Interviewer: What is the target, and where does the binder sit on it?

Designer: It is a DUF1667 domain-containing protein from a Christensenellaceae bacterium. The binder, a nanobody, covers a site made of helices and neighbouring loops. All structures and binding changes here are computed predictions, not laboratory measurements.

Interviewer: The target sequence is: MQEREIICVSCPMGCRMTVTLSENEVIKVENNTCKRGETYAKQECISPMRMITAVAPVKGSKTPISVKTEEPIPKDKIMAVMDEINSADFSTPIHIGDTLIEDVASTGVNVIATKTLL

The starting nanobody is: QVQLVESGGGPVEAGGSLRLSCAASGRTAKLYDFAWFRQAPGKEREFLSVLNYNGIVLSIADSVKGRFTMSRDPAKITVYLQMNGLKPEDTAVYYCAAARPYYIYDIESADEYDDWGQGTQVTVSS

Folding the sequences together gives this model.
Amino acid sequence: MQEREIICVSCPMGCRMTVTLSENEVIKVENNTCKRGETYAKQECISPMRMITAVAPVKGSKTPISVKTEEPIPKDKIMAVMDEINSADFSTPIHIGDTLIEDVASTGVNVIATKTLL
Amino acid sequence: QVQLVESGGGPVEAGGSLRLSCAASGRTAKLYDFAWFRQAPGKEREFLSVLNYNGIVLSIADSVKGRFTMSRDPAKITVYLQMNGLKPEDTAVYYCAAARPYYIYDIESADEYDDWGQGTQVTVSS
């Protein structure tokens, strides 16, 4: 049995919650005031996810390209995602929404352009 | 969006066991949360269990705790429901459901799940 404290950011109450874990199972969440806080505690404690946004250089362009992950990705994959974005060779033309990297860091998530660069 | 296919249902004697499978496909399927629900005739869908992409069970319904165990294959996007000590009241269509991670506000509510399988029938004889 392990216990972990987490502060809810889903509402203004900021509840300090306790998550009880056993190997591969969340046993309970305590001190939450709403269901959204309970769900947040379970997911953030076990599997934190983050949306990545970045800028990257484009070959032959004075202007960098802005990009984002299509979906949130696991927090422990952030460095691998950034390494892949920074190592990639991008070139014009790029249209907003274009997939620039497929399956980034083996997450199943694509990196897409957030602006057009001709 | 993920596509889900359940299997492993069928007839079983009371006290017996069954293992249901849910095969998931889709580009982002490896990052989804997966849940099992069931629906008995004339009743609403009932939440059973939910598991995250790392194979951690986030919740299990009190009505099946100790008898049902949810797990996933670490190498494939396949989730399982091991059902032990089956009773006639467990007779239902069992559904696998999937939801986008981190945007779920109530992981036990069927309304949070956008992708569903067609279901597999489990019939427990007395």
């Amino acid at each position: 049995m392990q216990e972990r404290e987490i502060i809810c950011v889903s509402c203004p109450m900021g509840c300090r919650m306790t998550v009880t874990l056993s190997e591969n199972e969340v046993i309970k969440v305590e001190n939450n005031t709403c269901k959204r806080g309970e769900t947040y505690a379970k997911q953030e404690c076990i599997s934190p996810m983050r949306m990545i946004t970045a800028v990257a250089p484009v070959k032959g362009s004075k202007t960098p390209i802005s990009v984002k992950t299509e979906e949130p990705i696991p927090k422990d994959k952030i460095m691998a995602v950034m390494d892949e974005i920074n190592s990639a060779d991008f070139s014009t033309p790029i249209h907003i929404g274009d997939t620039l990297i497929e399956d980034v860091a083996s997450t199943g998530v694509n990196v897409i352009a957030t602006k057009t660069l001709l | 969006q993920v596509q889900l296919v359940e299997s492993g249902g069928g007839p079983v004697e009371a006290g017996g066991s069954l293992r249901l499978s849910c095969a998931a496909s889709g580009r982002t399927a490896k990052l989804y949360d997966f849940a099992w629900f069931r629906q008995a005739p004339g009743k609403e869908r009932e939440f059973l269990s939910v598991l995250n992409y790392n194979g951690i069970v986030l919740s299990i319904a009190d009505s099946v705790k100790g008898r049902f165990t949810m797990s996933r294959d670490p190498a494939k996007i396949t989730v399982y429901l091991q059902m032990n000590g089956l009773k006639p009241e467990d007779t239902a269509v069992y559904y696998c459901a999937a939801a986008r991670p981190y945007y779920i506000y109530d992981i036990e509510s069927a309304d949070e799940y956008d992708d569903w399988g067609q279901g597999t029938q489990v019939t427990v004889s007395s």

Numbering runs sequentially along each chain, with no antibody scheme, and the starting nanobody is the current lead. Does its Tyr53Gly mutant bind the target more tightly?

Designer: No, it is predicted to bind far less tightly. Tyr53, in the nanobody's CDR2 loop, rests against target Ser47, Met49 and Pro74. Glycine leaves no side chain to cover that largely nonpolar patch, which may be why the mutant has no reliable binding pose.

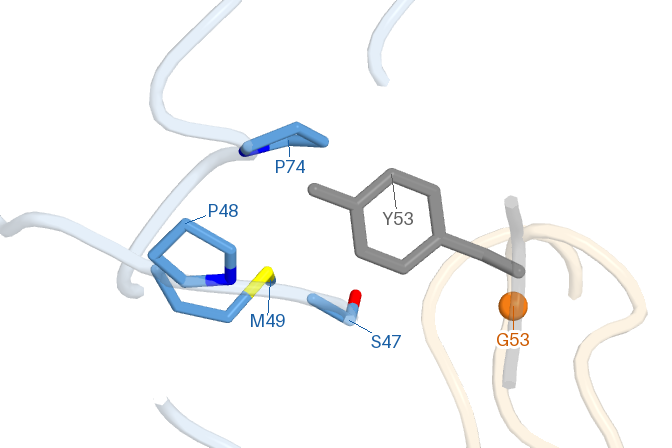
Tyr53Gly, with the old side chain in gray, the new residue in orange, and target Ser47, Pro48, Met49 and Pro74 in blue. In every panel, a dashed line is a polar contact in that particular model; some don't hold up in repeat predictions, and the text doesn't count them.

Interviewer: Does Glu112Asp sacrifice binding strength?

Designer: No, predicted strength is preserved. Neither acid makes a lasting target contact from this CDR3 position. Binder Ile56 and Val57 lose some contacts around target Asn24 and Glu25, at no apparent cost. With nothing gained, the current lead stays.

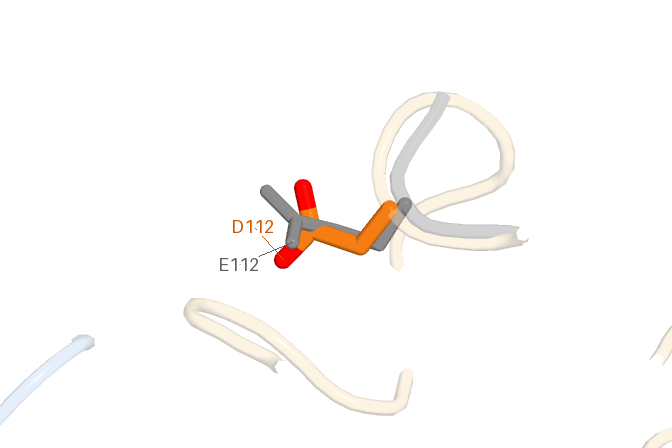
Glu112Asp, with no target residue near enough to draw.

Interviewer: Does Tyr53Asp give the target a stronger partner?

Designer: No, a far weaker one in the prediction, with no dependable pose. Aspartate puts a short, charged group where the ring meets target Met49 and Pro74. Taken with the glycine result, this suggests the patch needs a broad, mostly nonpolar side chain.

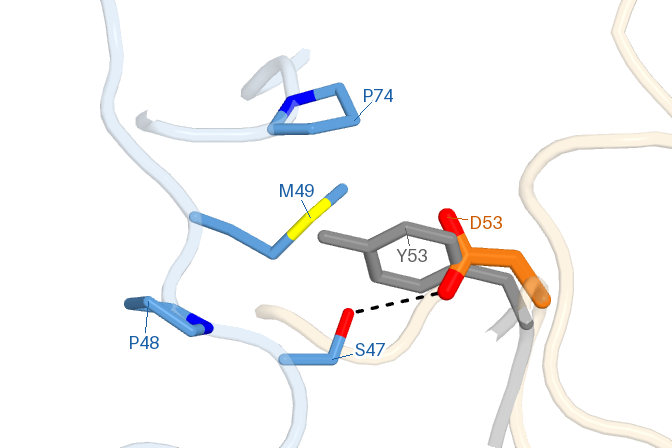
Tyr53Asp beside target Ser47, Pro48, Met49 and Pro74.

Interviewer: Evaluate Arg27Gln + Arg100Tyr: better binder, worse binder, or equivalent?

Designer: A far worse binder, as modelled. In the current lead, Arg27 in CDR1 forms a salt bridge with target Glu70, hydrogen-bonds to the target's Gly108 backbone and lies against its Asn110. Arg100 in CDR3 pairs with target Glu71. The mutant cannot be placed with confidence, plausibly because these adjacent acids lose their positive partners, but neither mutation can be singled out.

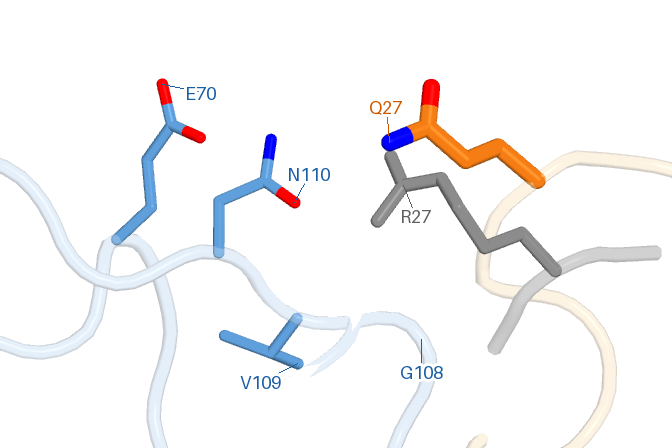
Arg27Gln beside target Glu70, Gly108, Val109 and Asn110.

Interviewer: Could Ile56Val + Asp106Asn weaken the interaction?

Designer: Yes, it is expected to weaken it, and the pose becomes uncertain. Ile56 in CDR2 touches target Asn24, Glu25 and Ile46, while Asp106 in CDR3 makes a salt bridge with target Lys35. Valine trims the packing surface and asparagine removes the charge, so either could contribute.

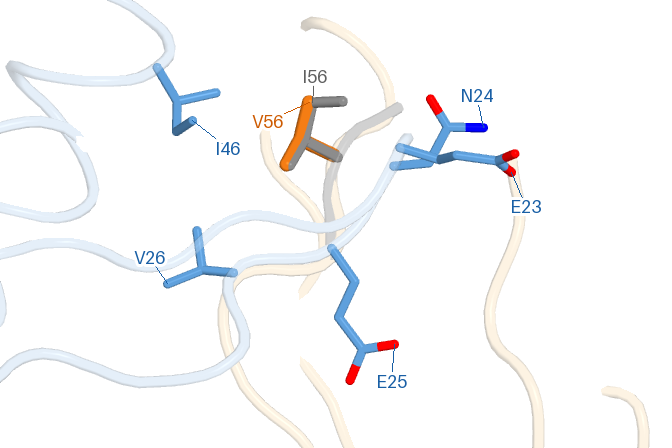
Ile56Val, with the mutant laid onto the earlier design's pose, near target Asn24, Glu25 and Ile46.

Interviewer: True or false: Asp106Asn alone makes the nanobody a weaker binder.

Designer: False; its predicted binding barely shifts. Asparagine still leans on target Lys35 without the salt bridge, so that charge pair seems dispensable. This points to Ile56Val, alone or in combination, as the source of the previous loss. The current lead keeps its aspartate.

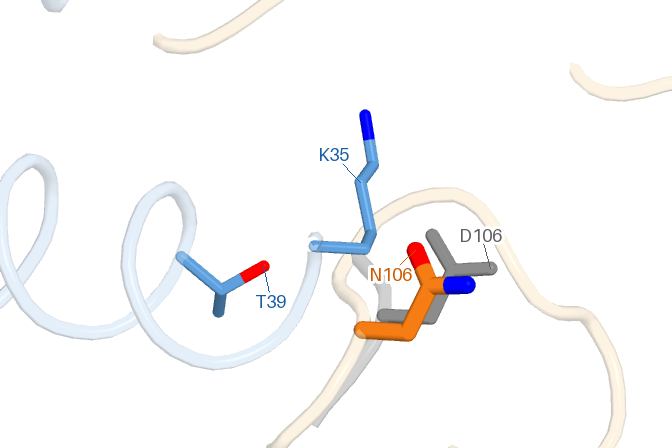
Asp106Asn beside target Lys35 and Thr39.

Interviewer: Does the Pro101Phe mutant bind more tightly than the current lead?

Designer: No, far less tightly, according to the prediction. Pro101 in CDR3 sits against target Met49. Phenylalanine often suits a methionine neighbour, yet no convincing pose emerges. The ring may be too bulky, or the loop may depend on proline's restricted backbone.

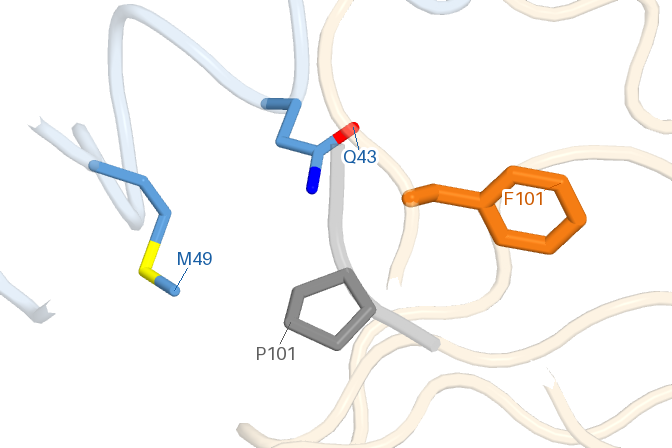
Pro101Phe beside target Gln43 and Met49.

Interviewer: Does Ser59Tyr + Tyr105Glu cost binding strength?

Designer: Yes, a great deal of predicted strength is lost, along with any reliable pose. Ser59 in CDR2 only grazes target Lys42. Tyr105 in CDR3 lies against target Arg36, and its backbone hydrogen-bonds to target Thr39. Glutamate might seem a good match for arginine, but it lacks the ring's flat surface. A tyrosine at binder position 59 could also crowd the interface.

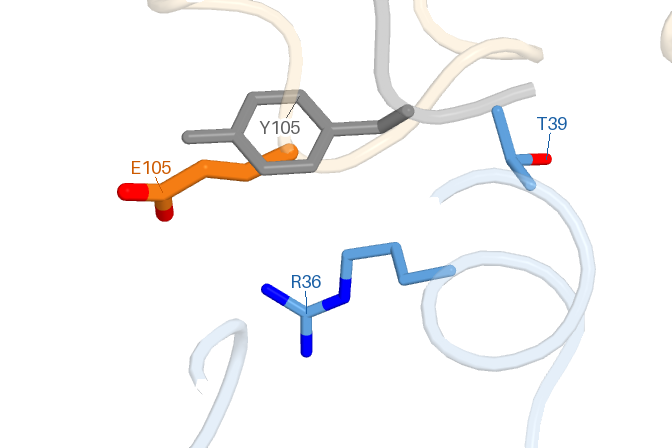
Tyr105Glu beside target Arg36 and Thr39.

Interviewer: Would Arg100Glu offer the target a stronger partner?

Designer: No, the computed partner is far weaker and has no trustworthy placement. The salt bridge to target Glu71 is no longer possible, and the old pose would set acid against acid. As a lone mutation, it supports a need for positive charge here.

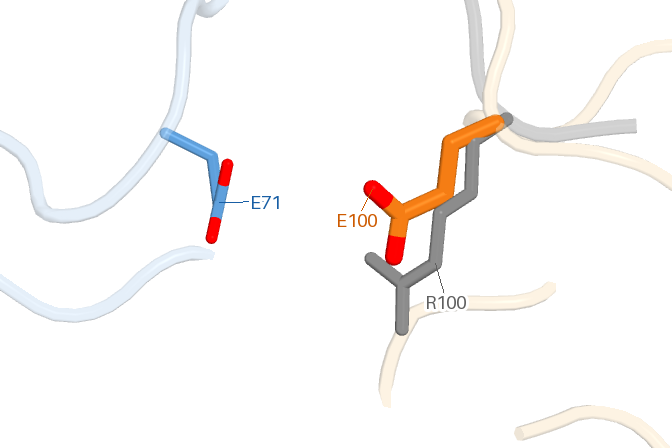
Arg100Glu beside target Glu71.

Interviewer: Is Asp33Ile better, worse, or equivalent?

Designer: Equivalent, as predicted. Asp33 in CDR1 hydrogen-bonds to target Gln43, whereas isoleucine holds no steady contact. Meanwhile, binder Arg27 adds contacts with target Gly108 and Asn110, and binder Tyr105 reaches target Lys35. The lost bond may be minor or offset by these gains. The mutation is not kept.

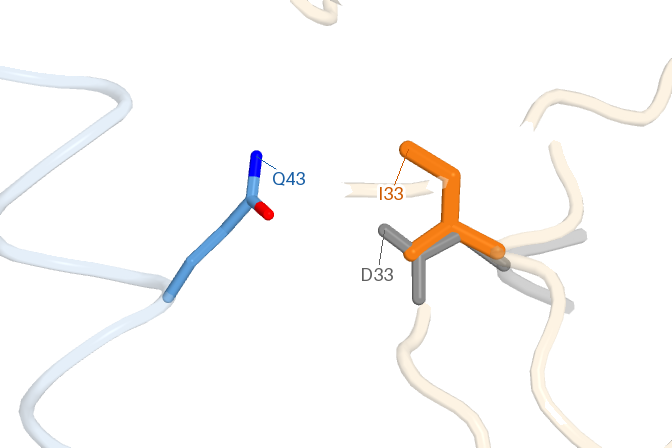
Asp33Ile beside target Gln43.

Interviewer: Could Val57Thr weaken the interaction?

Designer: Unlikely; it is predicted to strengthen it, and this mutant becomes the current lead. Like valine, threonine at this CDR2 position makes backbone-to-backbone hydrogen bonds with target Asn24 and Val26 and touches target Glu25. Farther away, binder Arg27 and Thr28 settle against target Gly108, and the arginine hydrogen-bonds to target Asn110. Threonine keeps the branched shape and adds a hydroxyl that may suit its polar surroundings, but the unchanged local contacts do not explain the gain.

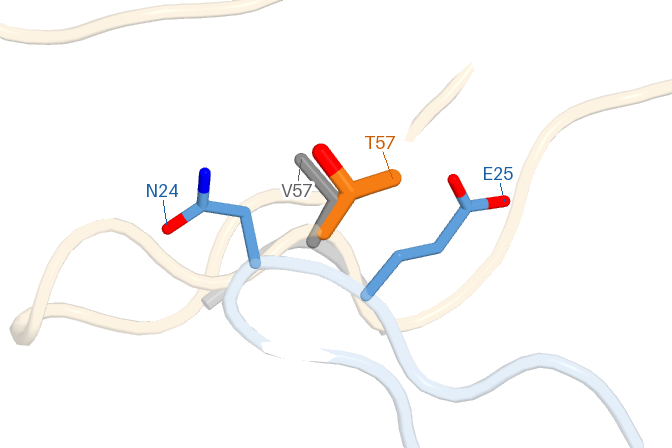
Val57Thr beside target Asn24 and Glu25.

Interviewer: True or false: adding Ile104Arg + Tyr105Trp makes a weaker binder.

Designer: True, it becomes weaker in the prediction. The contacts of these CDR3 residues give no clear reason: position 104 still just brushes target Thr39 and Gln43, and tryptophan retains the packing against target Arg36 and the backbone bond to target Thr39. The cost may arise elsewhere, since binder Thr57 loses its hold on target Asn24 and Glu25, and binder Arg27 stops packing against target Gly108.

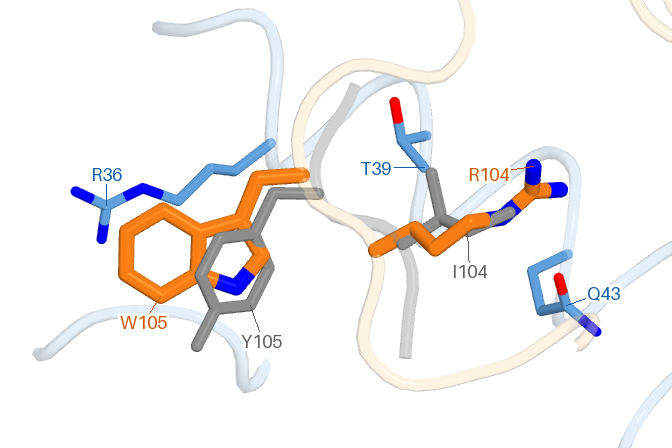
Ile104Arg + Tyr105Trp beside target Arg36, Thr39 and Gln43.

Interviewer: Does the Tyr102Gly + Tyr105Arg mutant bind more tightly?

Designer: No, its modelled binding is far weaker, and its pose is unresolved. Tyr102 in CDR3 rests on target Pro72, and glycine removes that ring while making the loop more flexible. Arginine at binder position 105 would bring a like charge toward target Arg36. Either could be responsible.

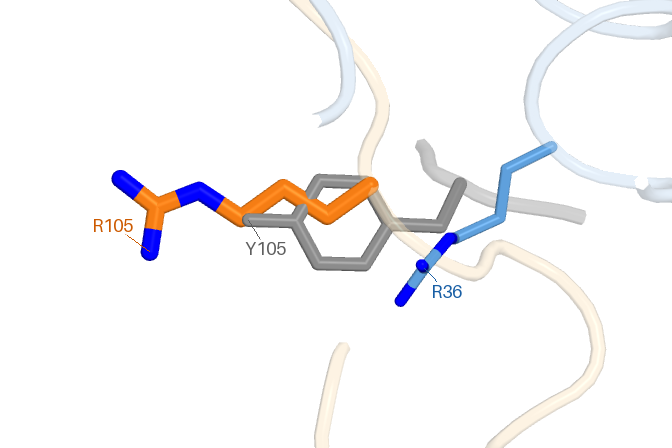
Tyr105Arg beside target Arg36.

Interviewer: Does Leu31Thr + Tyr102Asp sacrifice binding strength?

Designer: Yes, predicted strength falls steeply, with no credible pose. In the current lead, Leu31 in CDR1 nestles against target Pro74 and Thr107, while binder Tyr102 covers target Pro72. Both replacements are smaller and more polar, so they probably suit these prolines poorly, though their separate effects are unknown.

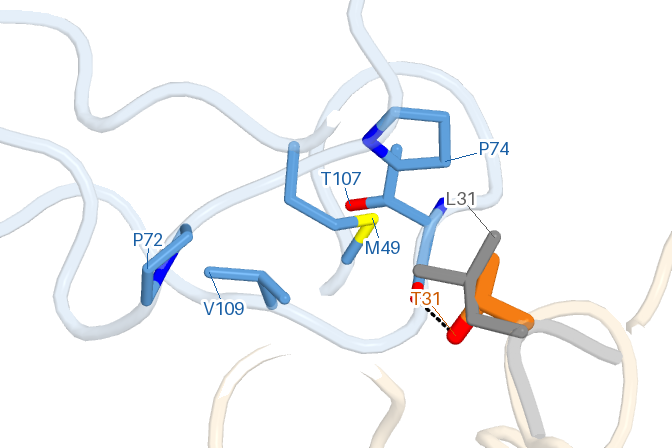
Leu31Thr beside target Met49, Pro72, Pro74, Thr107 and Val109.

Interviewer: Does Asp33Asn + Ile107Ala give the target a stronger partner than the current lead?

Designer: Yes, a far stronger one is predicted, and both mutations join Val57Thr in the current lead. Beforehand, binder Asp33 only skims target Gln43, and Ile107 in CDR3 presses on target Thr39. Neither new residue keeps a steady target contact, but the pose shifts. Binder Asn54 gains a hydrogen bond to target Ser47, and the backbones of binder Thr57 and Leu58 bond to target Lys42 and Thr39, respectively. In exchange, binder Thr28 leaves target Gly108, and binder Ile56 leaves target Asn24 and Glu25. Removing bulk, charge or both may let the nanobody seat differently, but neither mutation can take the credit alone.

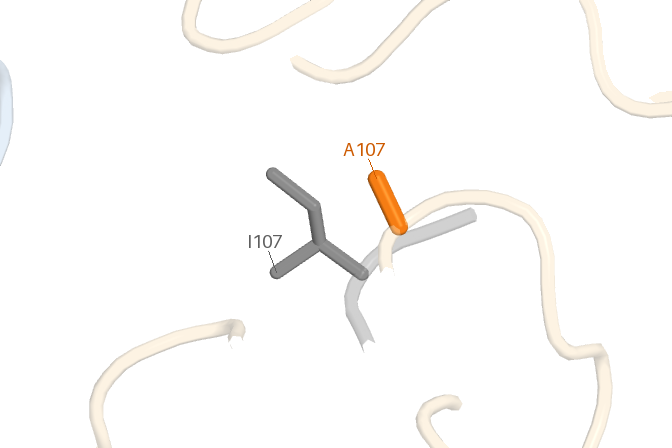
Ile107Ala, with the old binder laid onto the new pose and no target residue near enough to draw.

Interviewer: Which design comes out best overall?

Designer: Asp33Asn + Val57Thr + Ile107Ala. It is predicted to bind far better than the starting nanobody, with moderate confidence in its interface.

Its sequence is: QVQLVESGGGPVEAGGSLRLSCAASGRTAKLYNFAWFRQAPGKEREFLSVLNYNGITLSIADSVKGRFTMSRDPAKITVYLQMNGLKPEDTAVYYCAAARPYYIYDAESADEYDDWGQGTQVTVSS

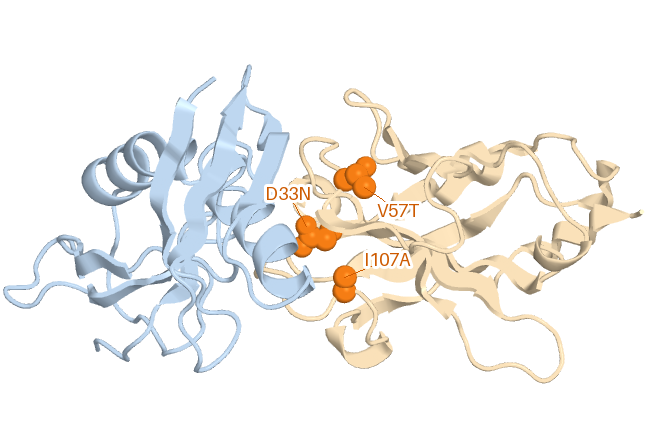
The whole final complex, with the target pale blue, the binder pale orange and the side chains that differ from the start as orange spheres.

Interviewer: What does this target want from a binder?

Designer: The predictions favor positive side chains facing target Glu70 and Glu71, supplied by binder Arg27 and Arg100, with the clearer evidence for Arg100. They also favor aromatic or nonpolar cover over target Met49, Pro72 and Pro74, from binder Tyr53, Tyr102 and Leu31, of which only Tyr53 is tested alone. Proline is preferred at binder position 101, and probably isoleucine at 56 and tyrosine at 105.

In the final pose, binder Tyr103 lies among target Tyr40, Gln43, Pro48 and Met49 and hydrogen-bonds to target Glu44 and Arg50, although no mutant probes it. Binder Asp62 and Asp106 pair with target Lys35 and Arg36, respectively, but the charge at 106 appears optional in the earlier pose.

The predicted gains come from threonine at binder position 57 and from asparagine at 33 together with alanine at 107. The changes to avoid, as modelled, are shrinking or charging the side chains over the nonpolar patch, setting like charges face to face, and putting a bulky ring in place of binder Pro101.